Nanobody design against a HicA family toxin

The target is an addiction module toxin of the HicA family from Chloroflexota, and the sequence used may be one domain of it.

Target sequence: MTQKMPSLKPSEIIRALEKAGYRVVRHTGSHAILWKEGITRPIPVPVHPGELKRDLLSKIFKEAGFTEDQFLLFL

Starting binder, a nanobody of 119 residues: QVQLVESGGGLVQAGGSLRLSCAASGSNFSKNSFGWYRQAPGKQRELVAAITPGGITGYADSVKGRFTISRDNAKNTVYLQMNSLKPGDTAVYYCNLFKDERGILQVYWGQGTQVTVSS

In silico complex, binder last:
């Protein structure tokens, strides 16, 4: 059975990434920048009000090293 | 070249325990996330447990409290301890790992190991 990714607010995404070992290392205007030891690029997460669009959410968790299934386990 | 080899499957009575191993090579093990998936006949493959490089774990609701995923970075091995097994846990179990290659997520799978739980 395929689970669908829910719509998530930036704070929920940041918490899930923090559970995976990321830390917010700075903010650049409307983005929180997350990083952890061993990755090649920081992950920018938009922090505007409201929920992120599904395609952007997919890009974020894939850059963080998760499939959609795996990301759901860390919410 | 990434390779994953599962082992430890077999026949076990309901209520029993089994420990699966996933030996990984050809990648930077300590920096990879791993998952255990299972596929029963006629069903789609489903994720049952996942573990991050930092050791944070997640579980599907159907296995919480019964299964434990762990990793041993020195042995390049991920484990799935399965306790209180039920006939509904019968499946081929696969491990996988995810490797980020310049923004593209590459997924590698093992060949699977059969777990059969008899009543």
């Amino acid at each position: 059975m395929t689970q669908k990714m829910p719509s998530l607010k930036p704070s929920e995404i940041i918490r899930a990434l923090e559970k995976a070992g990321y830390r917010v290392v700075r903010h650049t205007g409307s983005h929180a920048i997350l990083w952890k030891e061993g990755i090649t690029r920081p992950i920018p997460v938009p922090v505007h009000p409201g929920e992120l669009k599904r395609d952007l959410l997919s890009k974020i968790f894939k850059e963080a090293g998760f499939t959609e299934d795996q990301f759901l386990l860390f919410l | 070249q990434v390779q994953l080899v599962e082992s430890g499957g077999g026949l076990v009575q309901a209520g029993g325990s089994l420990r699966l191993s996933c030996a990984a090579s050809g990648s930077n093990f300590s920096k990879n996330s791993f998952g255990w998936y299972r596929q029963a006949p006629g069903k789609q493959r489903e994720l049952v447990a996942a573990i991050t490089p930092g050791g944070i774990t997640g579980y599907a609701d159907s296995v919480k409290g019964r299964f434990t995923i762990s990793r041993d970075n020195a042995k390049n091995t991920v484990y799935l301890q399965m306790n209180s097994l039920k006939p509904g846990d019968t499946a081929v179990y696969y491990c996988n790992l995810f490797k980020d290659e310049r923004g593209i997520l590459q997924v590698y799978w093992g060949q699977g190991t059969q777990v059969t739980v008899s009543s």

The site on the target comprises helical residues K19, A20, K62, E63, D69, Q70, L73 and F74, and loop residues M1, G21, K36, E37, G38, R41, G65, F66 and T67. Numbering runs sequentially along each chain, without an antibody scheme.

Every structure here is predicted, and every verdict on binding is computed from those structures rather than measured. Each variant makes replacements in the reference, the best binder so far, and is compared with it. The first reference is the starting nanobody, which the model cannot place reliably on the target.

1. Problem: Binder G58, in CDR2, has no known partner on the target. What does G58L do? Solution: The variant is a poorer predicted binder and is dropped. Its placement remains uncertain, so contacts offer no explanation.

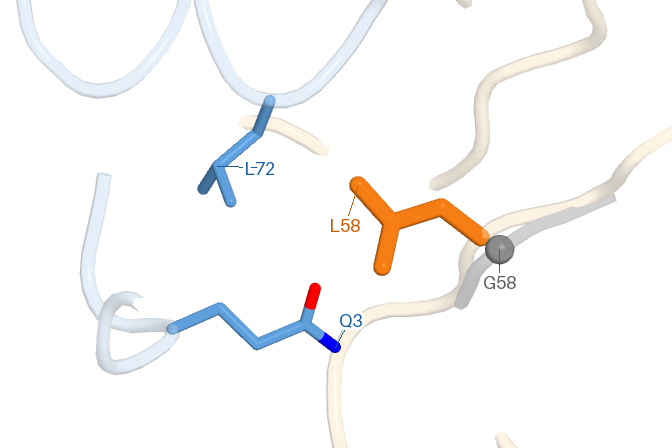
G58L near target Q3 and L72, with the old binder overlaid on the new pose; in close-ups the old side chain is gray, the new one orange and target residues blue. Only one of the repeated predictions is pictured each time, with dashes for its possible hydrogen bonds; the text counts only contacts that most of the models share.

2. Problem: K31R and N32E keep a positive charge in CDR1 and add a negative one beside it. Neither old residue has dependable contacts. How does the pair fare? Solution: Predicted affinity is lower, and the reference stays. No reliable pose emerges, and the two effects cannot be separated.

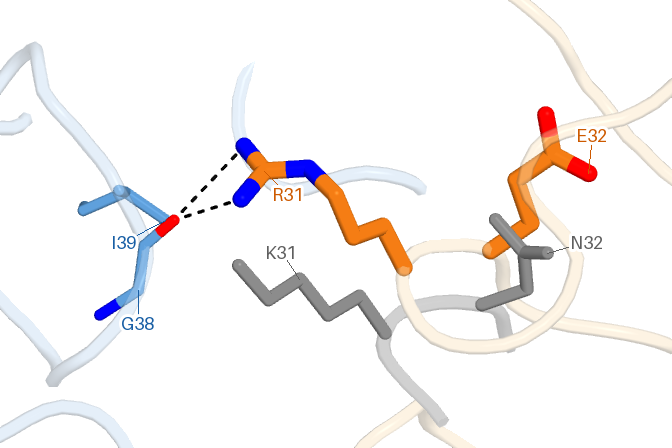
K31R and N32E with target G38 and I39.

3. Problem: I56V removes one carbon from a CDR2 side chain whose partners are unknown. Does it matter? Solution: The replacement is predicted to be tolerated, without a gain, and is not kept. Valine preserves the branched, nonpolar character, but the binding position is still unresolved.

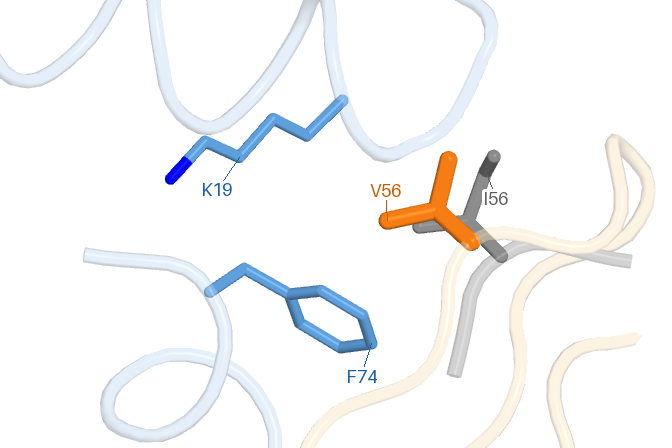
I56V with target K19 and F74.

4. Problem: T52L and G58D alter CDR2 while L105A shortens a CDR3 side chain, all at positions without established contacts. What follows? Solution: By the model, this variant is less likely to bind, and it is set aside. With the pose still in doubt, no single replacement can be blamed.

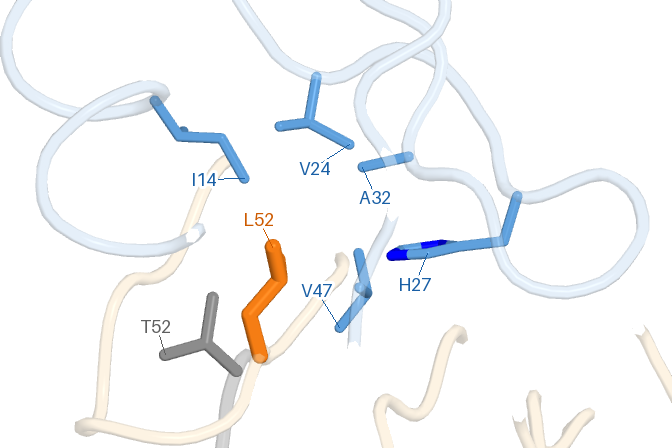
T52L with target I14, V24, H27, A32 and V47, the old binder overlaid on the new pose.

5. Problem: F34Y adds a hydroxyl in CDR1, and L105F brings an aromatic ring to CDR3. Neither old side chain has a known target partner. Is anything gained? Solution: Predicted affinity is about the same, so the reference stands. The variant also lacks a trustworthy pose.

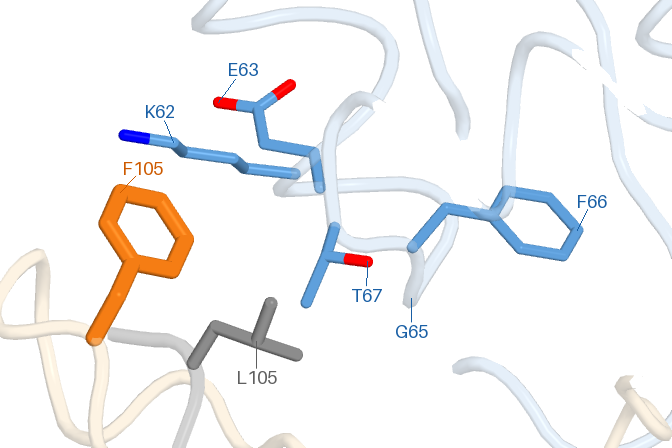
L105F with target K62, E63, G65, F66 and T67.

6. Problem: G58Y offers a ring and a hydroxyl where the binder's glycine has no defined contact. What is the effect? Solution: It is expected to hurt and is discarded. The model again settles on no particular interface.

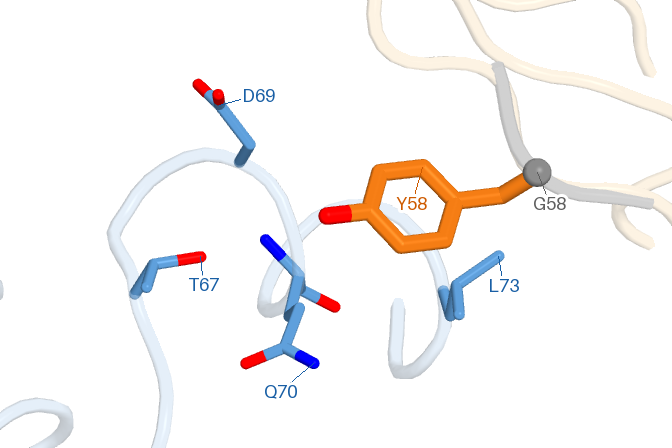
G58Y with target T67, D69, Q70 and L73, the old binder overlaid on the new pose.

7. Problem: G58W and R102W put tryptophans into CDR2 and CDR3, replacing residues with no assigned contacts. How does this compare? Solution: It is a poorer predicted binder, still without a secure pose, and is not kept. Every variant that replaces binder G58 has lost ground. The loop may need glycine's flexibility or small size, though only leucine and tyrosine were tested alone.

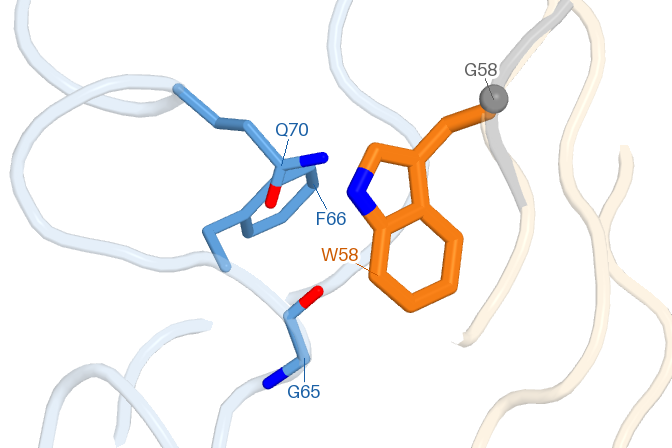
G58W with target G65, F66 and Q70, the old binder overlaid on the new pose.

8. Problem: K31L and S33T in CDR1 join G54V in CDR2, again at positions with no known partners. What does the added nonpolar surface do? Solution: The variant is more likely to bind, by the model, and becomes the reference. A definite pose now appears. Binder L31 lies against target G38 and makes a backbone hydrogen bond to target K36. Binder T33 meets target F66, while binder V54 grazes target K19 and G21. Closer nonpolar contact may help fix the orientation, but the credit belongs to the set.

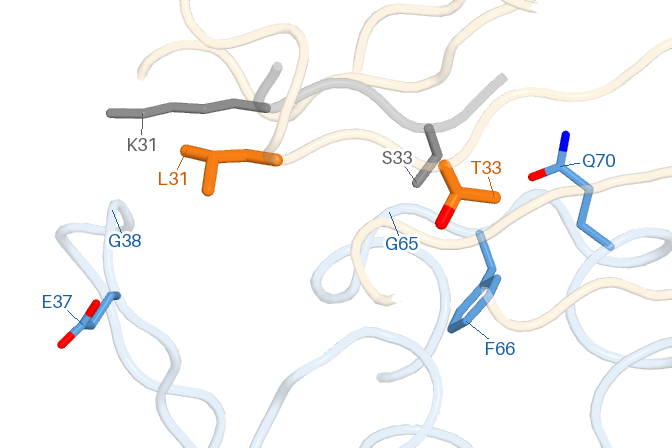
K31L and S33T with target E37, G38, G65, F66 and Q70.

9. Problem: Binder G103, in CDR3, only brushes target R41. What happens with G103L? Solution: Predicted affinity hardly moves, and the replacement is left behind. The leucine finds no consistent partner, which suggests that this position lies outside the working interface.

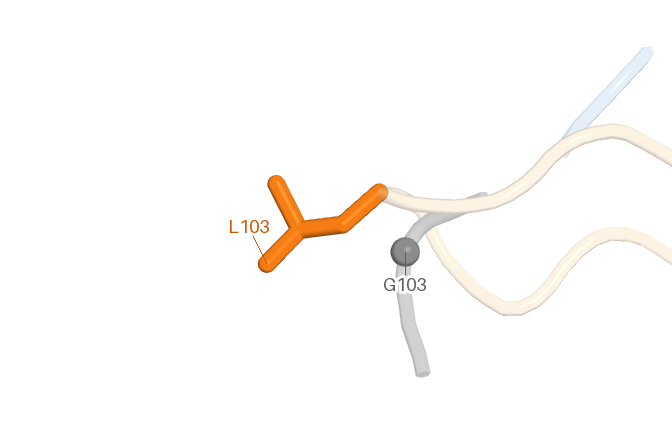
G103L, with the old binder overlaid on the new pose and no target residue near enough to draw.

10. Problem: Binder I56 rests against target K19 and F74, and binder T57 lightly touches that same F74. How do I56V and T57E fare together? Solution: The pair is predicted to be advantageous and enters the reference. V56 keeps both partners and E57 remains marginal, so contacts do not explain the gain. I56V alone was neutral earlier, but in a binder with no settled pose, which is too little to credit the glutamate.

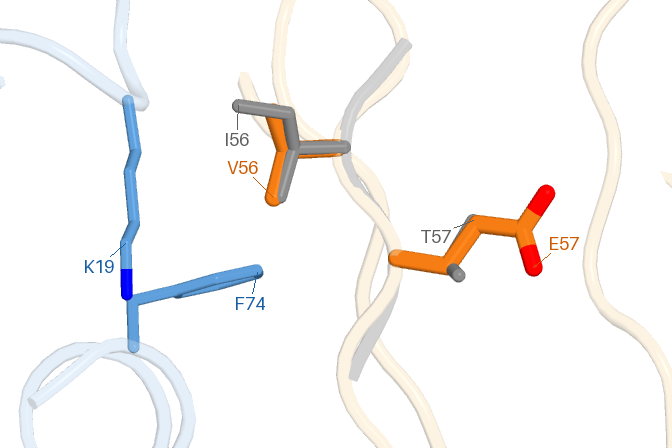
I56V and T57E with target K19 and F74.

11. Problem: Binder T52 hydrogen-bonds to the backbone of target K19 and lies against K19, A20 and F74. Binder V56 contacts target K19 and F74, and binder Y59 skims target L73. What do T52S, V56S and Y59H do? Solution: Predicted affinity is far lower, and the variant is rejected. S52 keeps the hydrogen bond but loses its packing against target K19, while S56 and H59 retain the old partners. Elsewhere, binder T33 and F98 lose target F66, and binder L105 loses target K62. Smaller, more polar side chains may support this nonpolar patch less well and let the interface loosen, though no replacement is isolated.

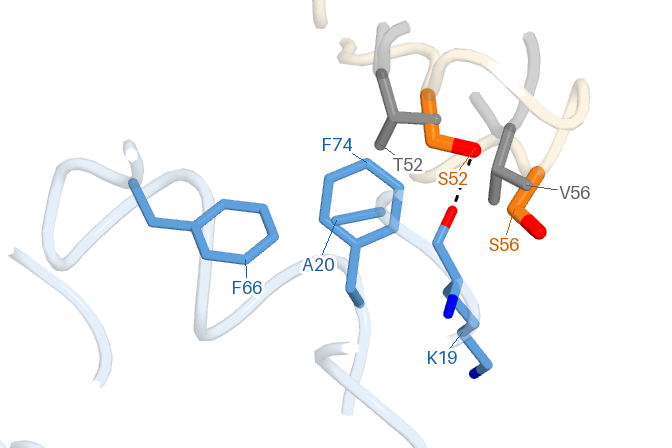
T52S and V56S with target K19, A20, F66 and F74.

12. Problem: Binder L105, in CDR3, leans on target K62. What comes of the smaller, polar side chain in L105S? Solution: The variant is a far better predicted binder and becomes the reference. Serine has only faint contact with target K62, but binder D100 now meets that lysine and binder T52 reaches target F66. Removing the leucine plausibly lets the binder seat more closely. The earlier alanine and phenylalanine here came with other replacements and no reliable pose, so they do not test this idea.

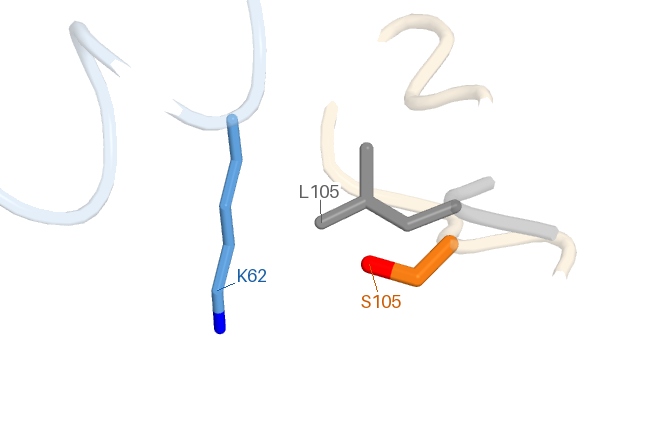
L105S with target K62.

13. Problem: Binder D100 sits against target K62. What is the result of removing its side chain with D100G? Solution: The change is predicted to be tolerated, with no advantage, and D100 stays. Glycine just grazes target K62 and E63, and binder R102 gains a backbone hydrogen bond to target E63. Either the aspartate contributes little or the new bond makes up for it.

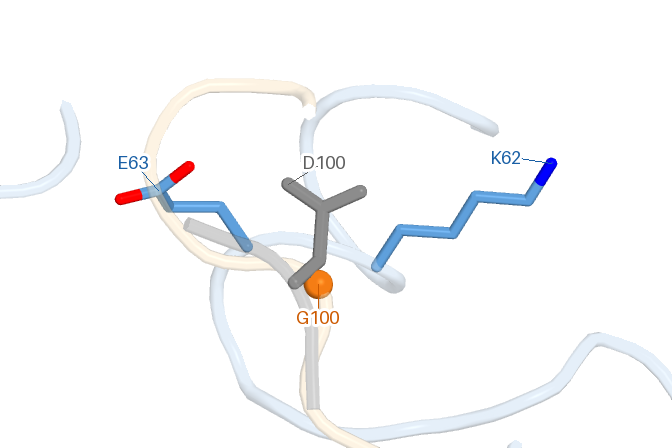
D100G with target K62 and E63.

14. Problem: Binder I51, in CDR2, is at the edge of contact with target F74. Does moving its branch point, with I51L, make a difference? Solution: It is expected to hurt, so isoleucine remains. Leucine is just as marginal at target F74, and binder V54 even gains contact with target K19. The contacts do not account for the loss; isoleucine may support the loop better from within.

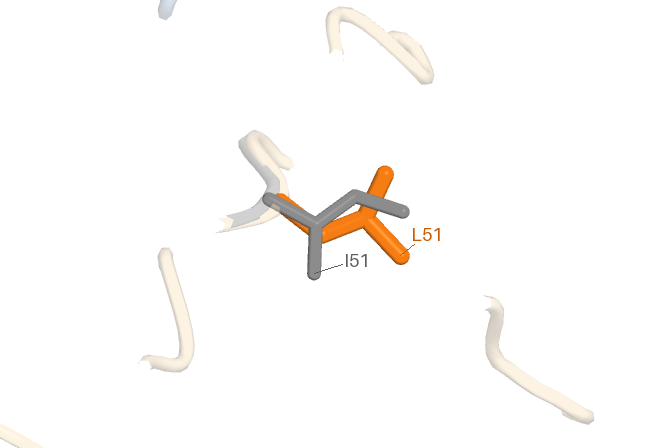
I51L, with no target residue near enough to draw.

15. Problem: Binder F98, in CDR3, lies across target K62, G65, F66 and T67. How does F98E fare beside that lysine? Solution: The replacement is predicted to be severely damaging and is dropped. Glutamate still reaches target K62 and T67 and hydrogen-bonds to the T67 backbone, but it loses G65 and F66. Binder T52 also loses target F66. Binder V107 gains target T67, while binder D100 comes up against the like charge of target E63. The new contacts apparently cannot repay the loss of a ring covering this surface.

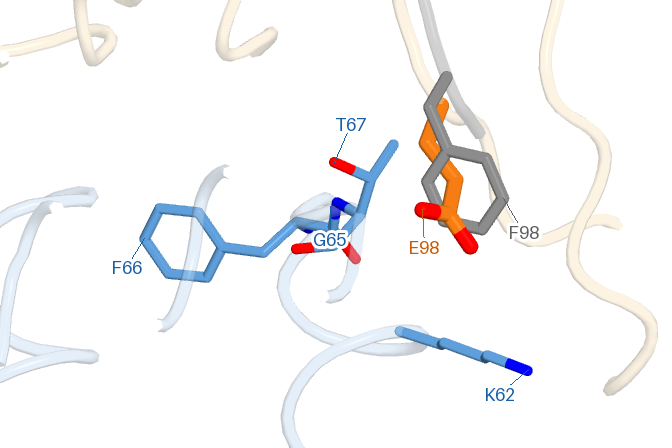
F98E with target K62, G65, F66 and T67.

16. Problem: Binder Y59 makes only glancing contact with target L73. What does Y59V change? Solution: The variant is about as likely to bind, by the model, and is not adopted. Valine has the same faint contact, so the ring seems dispensable.

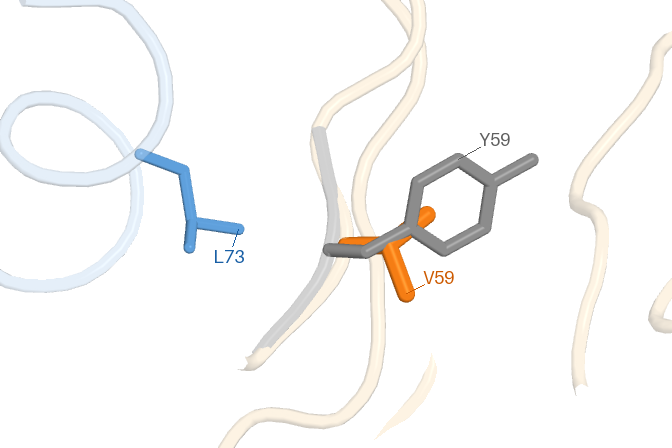
Y59V with target L73.

17. Problem: Binder T52 bonds to the backbone of target K19 and contacts K19, A20, F66 and F74. Binder P53 rests on target A20, and binder N96 hydrogen-bonds to target Q70. What follows from T52R, P53K and N96R? Solution: Predicted affinity falls sharply, and the reference is retained. The model can no longer place the binder reliably. Long, positive side chains probably crowd these close contacts and may repel target K19, but their separate effects are unknown.

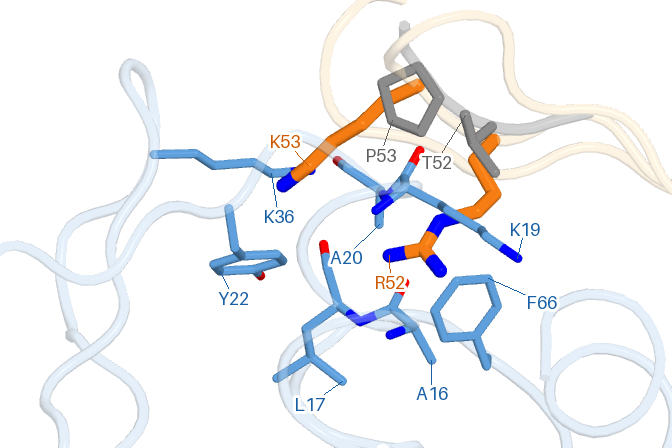
T52R and P53K with target A16, L17, K19, A20, Y22, K36 and F66, the variant overlaid on the earlier design's pose.

The best design is variant 12, which carries K31L, S33T, G54V, I56V, T57E and L105S. It is a far better predicted binder than the start, and the model is confident of its interface.

Final sequence: QVQLVESGGGLVQAGGSLRLSCAASGSNFSLNTFGWYRQAPGKQRELVAAITPVGVEGYADSVKGRFTISRDNAKNTVYLQMNSLKPGDTAVYYCNLFKDERGISQVYWGQGTQVTVSS

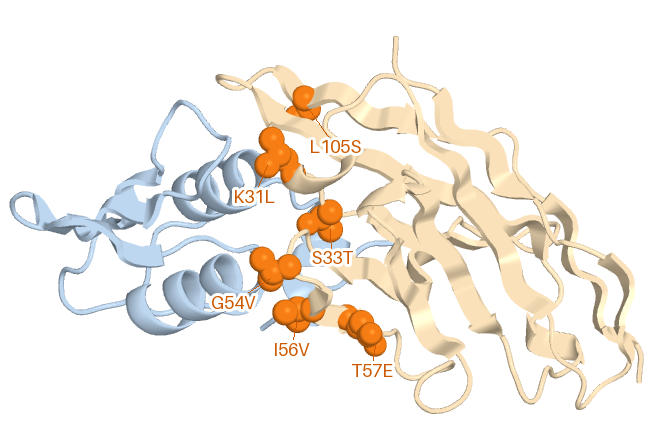
The final complex, with the target pale blue, the binder pale orange and side chains that differ from the start as orange spheres.

What does this target want? The predictions favor nonpolar cover for target F66 and F74 and the nearby K19 and A20. Binder F98 spreads an aromatic ring over target K62, G65, F66 and T67. In CDR2, binder T52 combines compact packing with a hydrogen bond to the target K19 backbone, flanked by the small nonpolar A50, P53, V54 and V56. In CDR1, binder T33 adds contact with target F66, and binder L31 reaches target K36 and G38.

Polar groups meet target T67, D69 and Q70: framework Y37 of the binder hydrogen-bonds to them, and binder N96 to Q70. Framework L47 lies against target D69, Q70 and L73. None of these binder residues was varied alone, nor was R102, which sits near the like charge of target R41.

The predictions also favor a small serine at binder position 105, isoleucine at 51 and, on weaker evidence, glycine at 58, while positions 59, 100 and 103 tolerate the replacements tried. They argue against an acid at 98, against shrinking 52 and 56 to serine along with Y59H, and against long positive side chains together at 52, 53 and 96.